# A minibinder interface with a Pedobacter DUF2281 protein

The starting design was a 94-residue helical minibinder set against a mostly helical surface of a DUF2281 domain-containing protein from Pedobacter. Nothing was assayed; all structures and effects on binding were model predictions.

Target: MDSINQPPINTAIGSEIPEEVLNEFKVFLKQVPANRLSKGLRKLLIDYLFYNIEALPTDFKDLLTDLYWLHELLDGIQGKEIELN

Starting design: MSKEKLSKEEVKEVARIKANGFLDLFEQFAEEIGSEEAAEELRSLFGEAFEKVIEEVEEDMDPDEVVVLALKEMKKQDPERFKKVRRLLAEEEQ

Backbone model:
């Protein structure tokens, strides 16, 4: 059985992102520059916050956390894209 | 369920880390719109609200909820600054 004692199949160290998921990210990033998306999400979040502060949804804390991590991801990608040129 | 109870001090510590993350996000936003005024107002407004909320934190509170409480507190603590930030945001709509 494969999941317990098998060596890494297509990974050297700790990479567990399926190739299909990685390919979806590649397609996405070709359509959407990471820095532009990061900037847009920042504006959207802050704008939403200041116009809806009295009516935030009950799960806003989860949304806020997820968007923060997405923002961190996009910022990390942005730096690598610049260096590749 | 493997949830661990957080002491009051642990809630404060984690909440402060999360709040600093959102302060950085606010600072980046203000830099991108080119408004030093927006940066000052956001930092002051959220920072003051957070410090007020943190004084009333209880054990086993969700640190993410503490951050949300601080966001809500911004309007209560300084309605004029809150309105000013909203005006600055509206000036970006073109």
């Amino acid at each position: 059985m494969d999941s317990i004692n098998q060596p890494p199949i297509n990974t050297a160290i700790g990479s567990e992102i399926p190739e299909e998921v990685l390919n979806e990210f590649k397609v996405f990033l070709k359509q959407v520059p990471a820095n532009r998306l990061s900037k847009g999400l920042r504006k959207l979040l802050i704008d939403y916050l200041f116009y809806n502060i009295e009516a935030l949804p009950t799960d806003f804390k989860d949304l806020l956390t997820d968007l923060y991590w997405l923002h961190e991801l996009l910022d990390g990608i942005q730096g690598k894209e610049i260096e590749l040129n | 369920m493997s949830k661990e109870k957080l002491s009051k001090e642990e809630v404060k510590e984690v909440a402060r880390i999360k709040a600093n993350g959102f302060l950085d996000l606010f600072e980046q936003f203000a830099e991108e719109i080119g408004s030093e005024e927006a940066a000052e107002e956001l930092r002051s407004l959220f920072g003051e609200a957070f410090e007020k909320v943190i004084e009333e934190v209880e054990e086993d509170m969700d640190p993410d909820e503490v951050v949300v409480l601080a966001l809500k507190e911004m309007k209560k603590q300084d309605p004029e600054r809150f309105k000013k930030v909203r005006r600055l945001l509206a000036e970006e709509e073109q």

Binder helix 1 laid L25, F26 and F29 against target I46, and F22 against target L64 and Y68. Helix 3 ran from target K61 toward L49 and I53, while helices 2, 3 and 4 surrounded target F50. Salt bridges to target R42, K43, E54 and K61 bordered this hydrophobic patch. Each variant was built on the best design so far, called the template.

## Helices 3 and 4, from target F50 to K61

Binder mutations M74I and V85Y scored far below the template. Both original side chains had touched target F50, and the variant could not be placed reliably. A branched isoleucine and a bulky tyrosine may have fitted poorly around that ring.

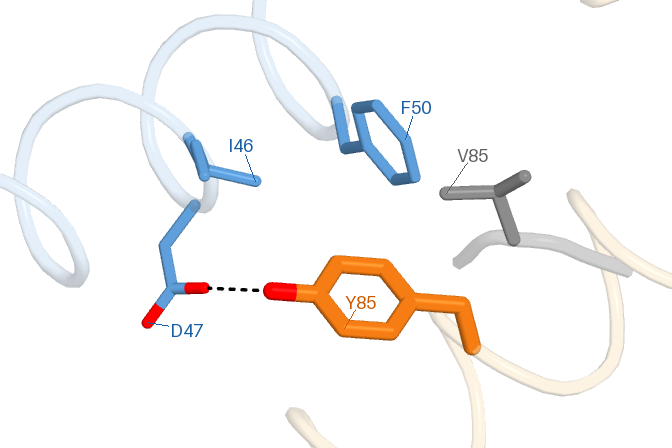
V85Y beside target I46, D47 and F50, with the old side chain gray, the new one orange and target residues blue. Each close-up shows one of several predicted models, with close polar atoms joined by dashes; the discussion ignores those that don't recur across predictions.

With D62P, V68F and M74F, predicted affinity fell. Binder D62 had paired with target K61, V68 had rested on target F60 and K61, and M74 on target L49 and F50. No dependable binding mode emerged, so lost charge pairing and aromatic crowding were only possible causes.

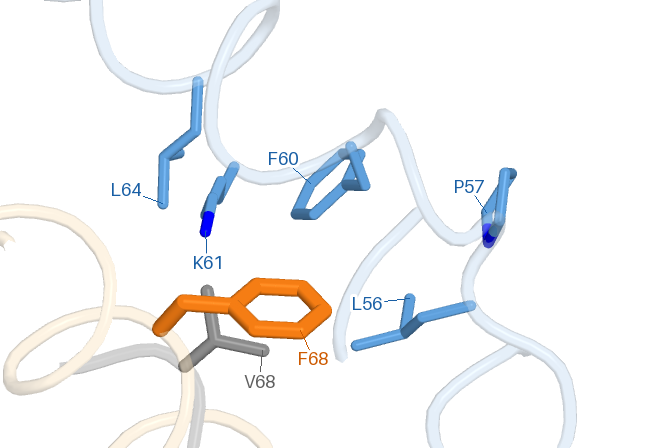
V68F among target L56, P57, F60, K61 and L64.

F26L with L71Q was predicted to weaken binding. The binder sat differently: position 26 lost its hold on target I46, and position 71 moved from target L49 to I53 and E54. A smaller side chain and a more polar one probably anchored the hydrophobic patch less well.

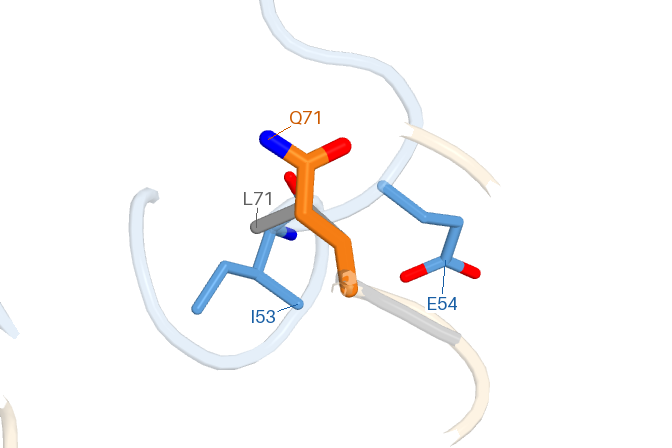
L71Q near target I53 and E54, with the old binder overlaid on the new pose.

The combination V67I, V68T, F82Y and E93P was predicted to be severely damaging. In the template, binder V67 grazed target L64, V68 met target F60 and K61, and F82 covered target F50 and I53. The variant's placement was uncertain, but hydroxyl groups at nonpolar contacts may have outweighed any relief from removing binder E93's charge near target D47.

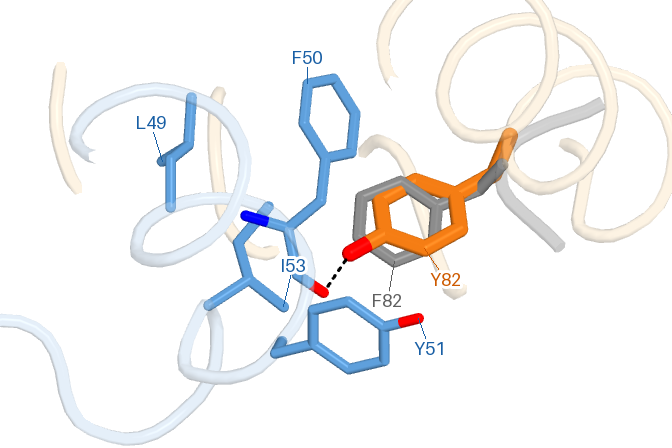
F82Y alongside target L49, F50, Y51 and I53.

## Around target R42, K61 and Y51

L25I and E65D were predicted to be tolerated, and the template stayed. Binder I25 kept target R42 but traded I46 for H71, while binder D65 formed a salt bridge with target K61. Contacts lost elsewhere, with target K43, I46 and F50, may have offset these gains.

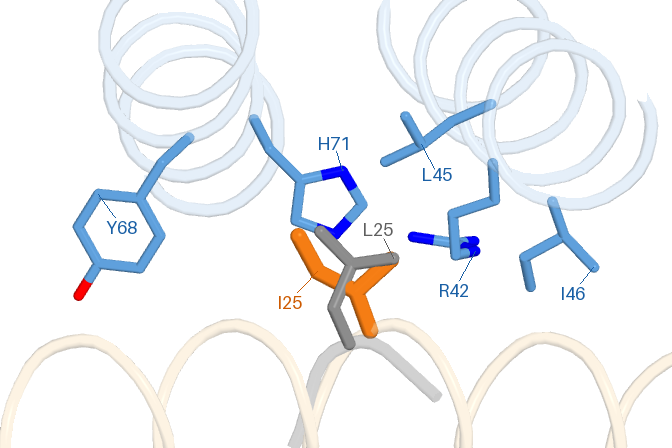
L25I with target R42, L45, I46, Y68 and H71.

The alanine pair E65A and R86A scored below the template. Binder E65 had leaned on target K61, and binder R86 on target F50 and Y51. The complex could not be modelled with confidence, though alanine presumably lacked the reach for those contacts.

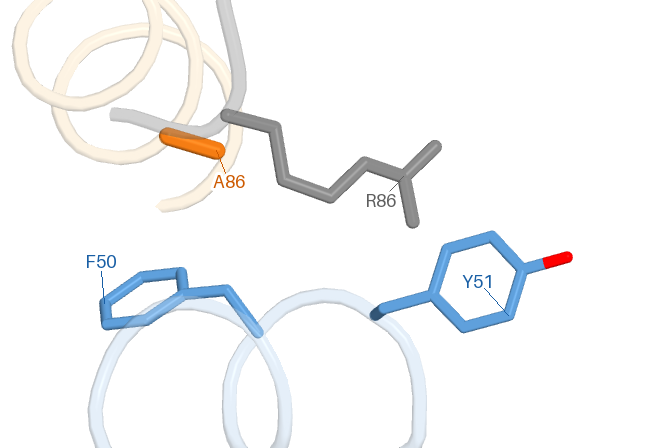
R86A next to target F50 and Y51.

Predicted affinity fell with R86L and E92V. The mutations replaced the binder arginine lying on target F50 and Y51 and removed the acid paired with target K43, leaving no well-defined placement. Hydrophobicity alone seemed a poor substitute for these long, charged side chains.

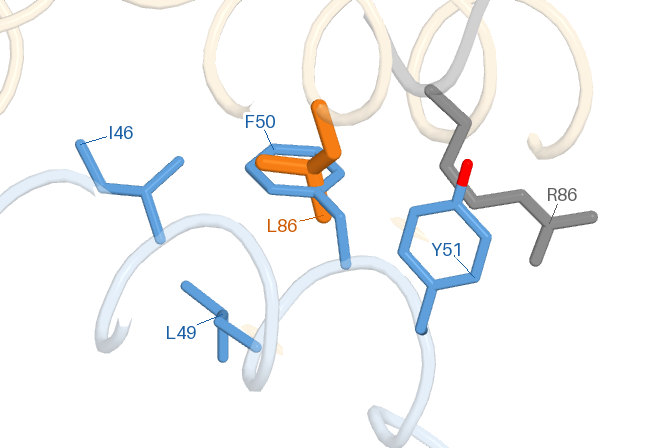
R86L near target I46, L49, F50 and Y51, with the variant overlaid on the earlier design's pose.

## Helix 1, from target R42 to Y68

L25M with F29Y was predicted to strengthen binding, and this variant became the template. Binder L25 had touched target R42 and I46, whereas M25 reached target R42, L45, Y68 and H71. Binder Y29 kept the phenylalanine's partners, target R42, K43 and I46. Elsewhere, binder R86 gained a hydrogen bond to the backbone of target F50, and binder E92 lost its salt bridge. Flexible, unbranched methionine plausibly filled its site better, although neither mutation was tested alone.

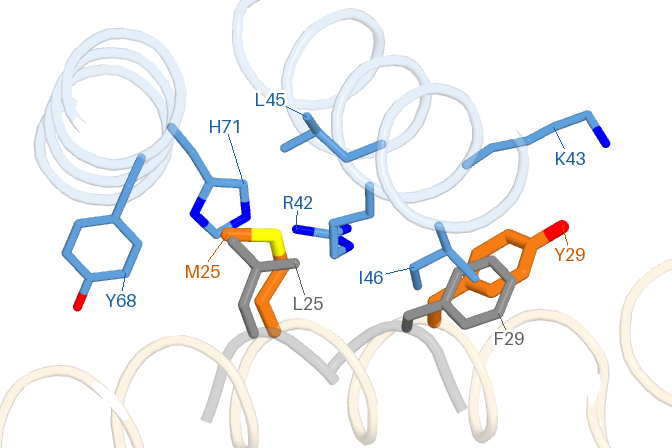
L25M and F29Y against target R42, K43, L45, I46, Y68 and H71.

F22H and K83R scored above the template and were carried forward. Binder H22 lay against target L64 and Y68 as phenylalanine had, and position 83 made no lasting target contact in either form. The contacts did not explain the gain.

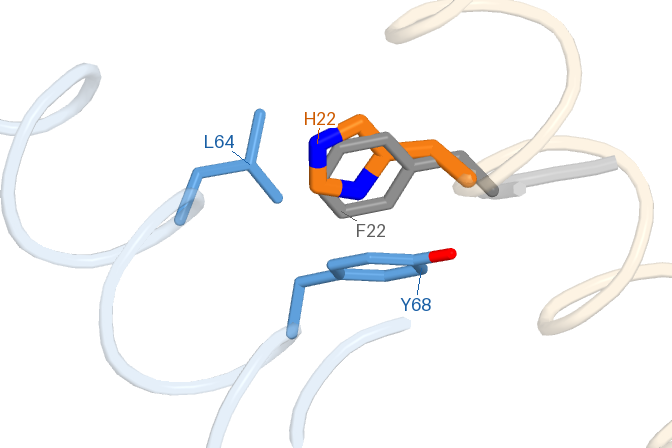
F22H beside target L64 and Y68.

## Helix 4 and the surface around target I46 and Y51

Predicted affinity rose with D24R, A70G and A90L, and all three entered the template. Binder A90 had only brushed target Y51, but L90 spread across target I46, D47 and Y51, and binder E91 gained a hydrogen bond to that tyrosine. Binder R24 skimmed target Y68, and G70 had no stable partner on the target. Extra surface buried by leucine was the likeliest explanation, despite the loss of binder L42's contact with target F50 and E93's salt bridge to target K43.

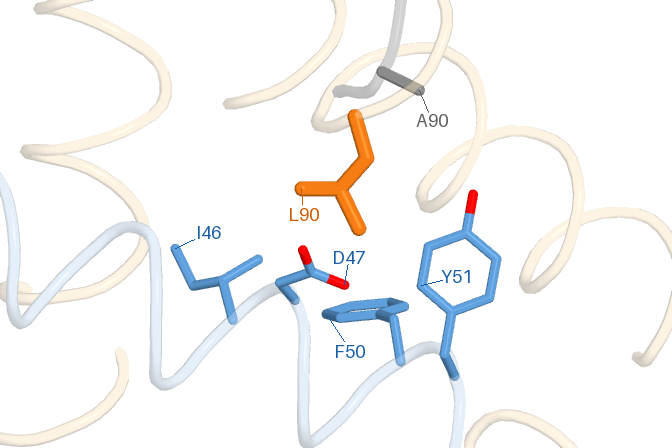
A90L with target I46, D47, F50 and Y51.

E32D with R86K scored level with the template and was not adopted. The shorter binder D32 still touched target K39 and paired with target R42. Binder K86 lost the backbone hydrogen bond but still lay on target F50 and Y51, suggesting that a long basic side chain mattered more than that bond.

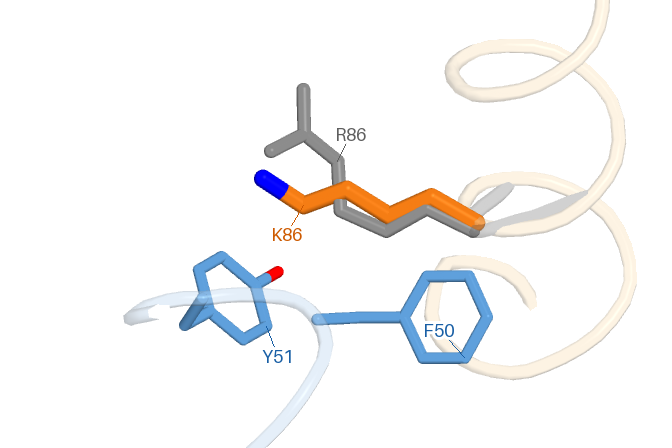
R86K beside target F50 and Y51.

Together, Y29F, L42P, D64L and L89I were predicted to weaken binding sharply. Binder positions 29 and 89 kept their partners, but position 64 lost its hydrogen bond to target T65, and position 42 its faint contact with target F50. Binder M25 also let go of target H71, and F26 exchanged target L45 and L49 for F50. Proline, which lacks a backbone NH, may have distorted helix 2 and displaced helix 1, though its effect was not isolated.

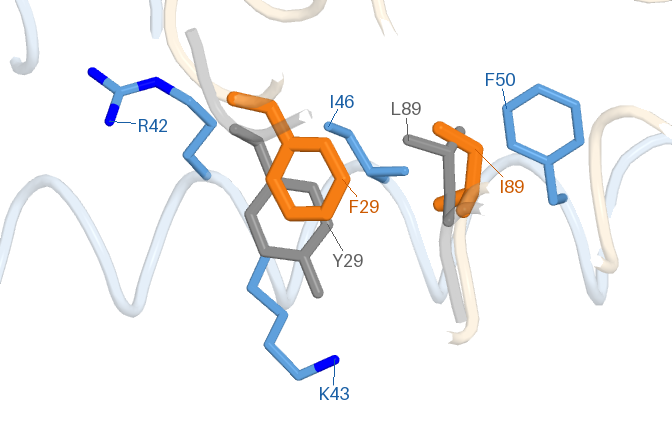
Y29F and L89I near target R42, K43, I46 and F50.

## The charged rim

R24K and K75A left predicted affinity about unchanged, so the template was retained. Binder position 24 lost its marginal contact with target Y68. Binder A75 stayed on target I53 without the lysine's salt bridge to target E54, which therefore appeared dispensable.

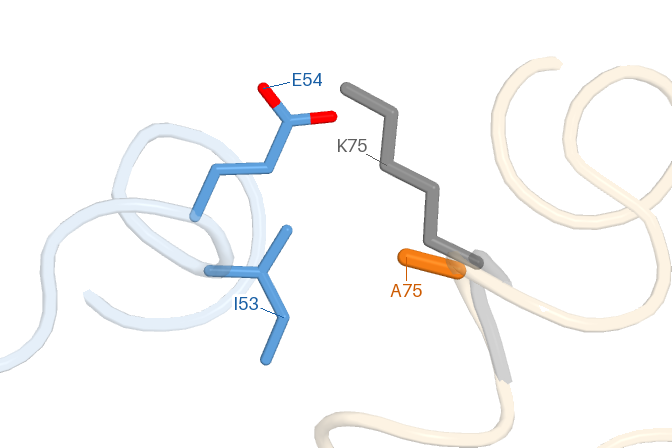
K75A next to target I53 and E54.

Y29R, E32D, D62E and K75P were predicted to be advantageous as a set and gave the new template. Binder R29 kept target K43 and I46 but left R42, placing its positive charge close to the lysine's. Binder D32 preserved its salt bridge, whereas E62 and P75 gave up those to target K61 and E54. Binder M25 regained target Y68, but binder E91 lost its bond to target Y51. With so many apparent costs, the contacts offered no clear reason for the improvement.

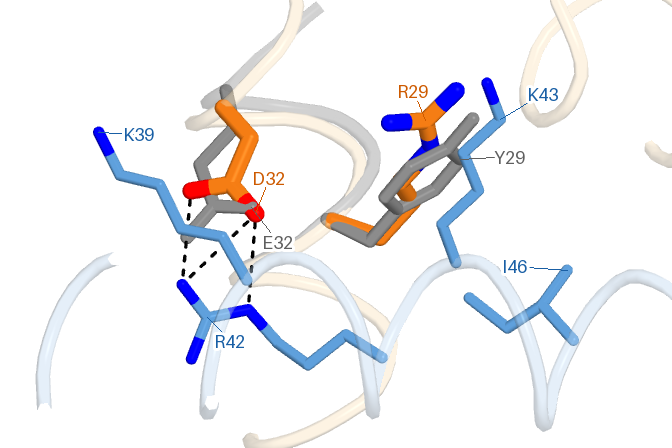
Y29R and E32D facing target K39, R42, K43 and I46.

## The aromatic pair, target F50 and Y51

With E65Y and R86G, predicted affinity fell steeply. Binder G86 scarcely reached target F50 and lost both the backbone hydrogen bond and the contact with target Y51, while binder Y65 found no stable partner. The binder shifted, and its M25, M74 and L90 each lost a contact. Glycine probably removed an anchor and may also have loosened helix 4.

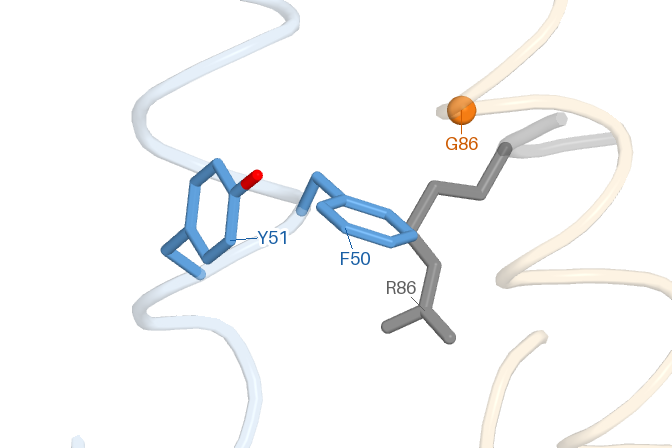
R86G by target F50 and Y51.

The variant carrying F82Y, V85I, L90G and E92Q scored below the template. Binder Y82 and I85 kept their packing, and Y82 added a hydrogen bond to the backbone of target F50. However, binder G90 lost target I46, D47 and Y51, and Q92 lost the glutamate's hydrogen bond to target Y51. Uncovering that tyrosine probably cost more than the new bond supplied.

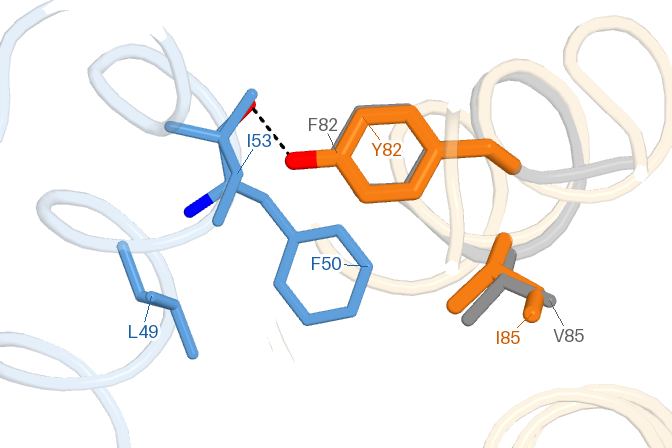
F82Y and V85I around target L49, F50 and I53.

## The whole interface

The best design was the template made with Y29R, E32D, D62E and K75P. It scored far above the start, had a confidently predicted interface, and differed from the start by F22H, D24R, L25M, F29R, E32D, D62E, A70G, K75P, K83R and A90L.

Final design: MSKEKLSKEEVKEVARIKANGHLRMFEQRAEDIGSEEAAEELRSLFGEAFEKVIEEVEEDMEPDEVVVLGLKEMPKQDPERFRKVRRLLLEEEQ

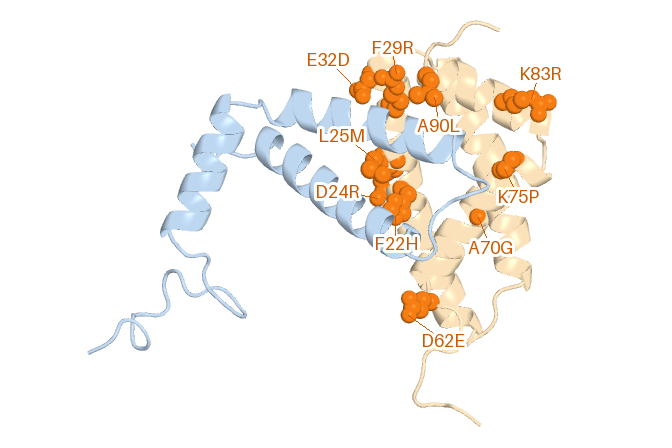
The final complex, with the target pale blue, the binder pale orange and side chains that differ from the start as orange spheres.

The predictions favored close hydrophobic cover of target I46, L49, F50 and Y51, supplied by binder F26, L71, M74, F82, V85, L89 and L90. They also favored a long basic side chain at binder position 86, a flexible methionine at 25, a ring at 22 and a compact nonpolar residue at 68. At the rim, either acid served at binder position 32 opposite target R42, and binder D64 and E92 provided hydrogen bonds to target T65 and Y51. Salt bridges to target E54 and K61 appeared optional.

Mutations came in groups, so these individual preferences remained inferences. On that basis, the predictions argued against cutting binder positions 86 or 90 down to very small residues, adding bulk or branching at 74 and 85, placing polar groups at 68, 71 or 82, and introducing proline at 42 in helix 2.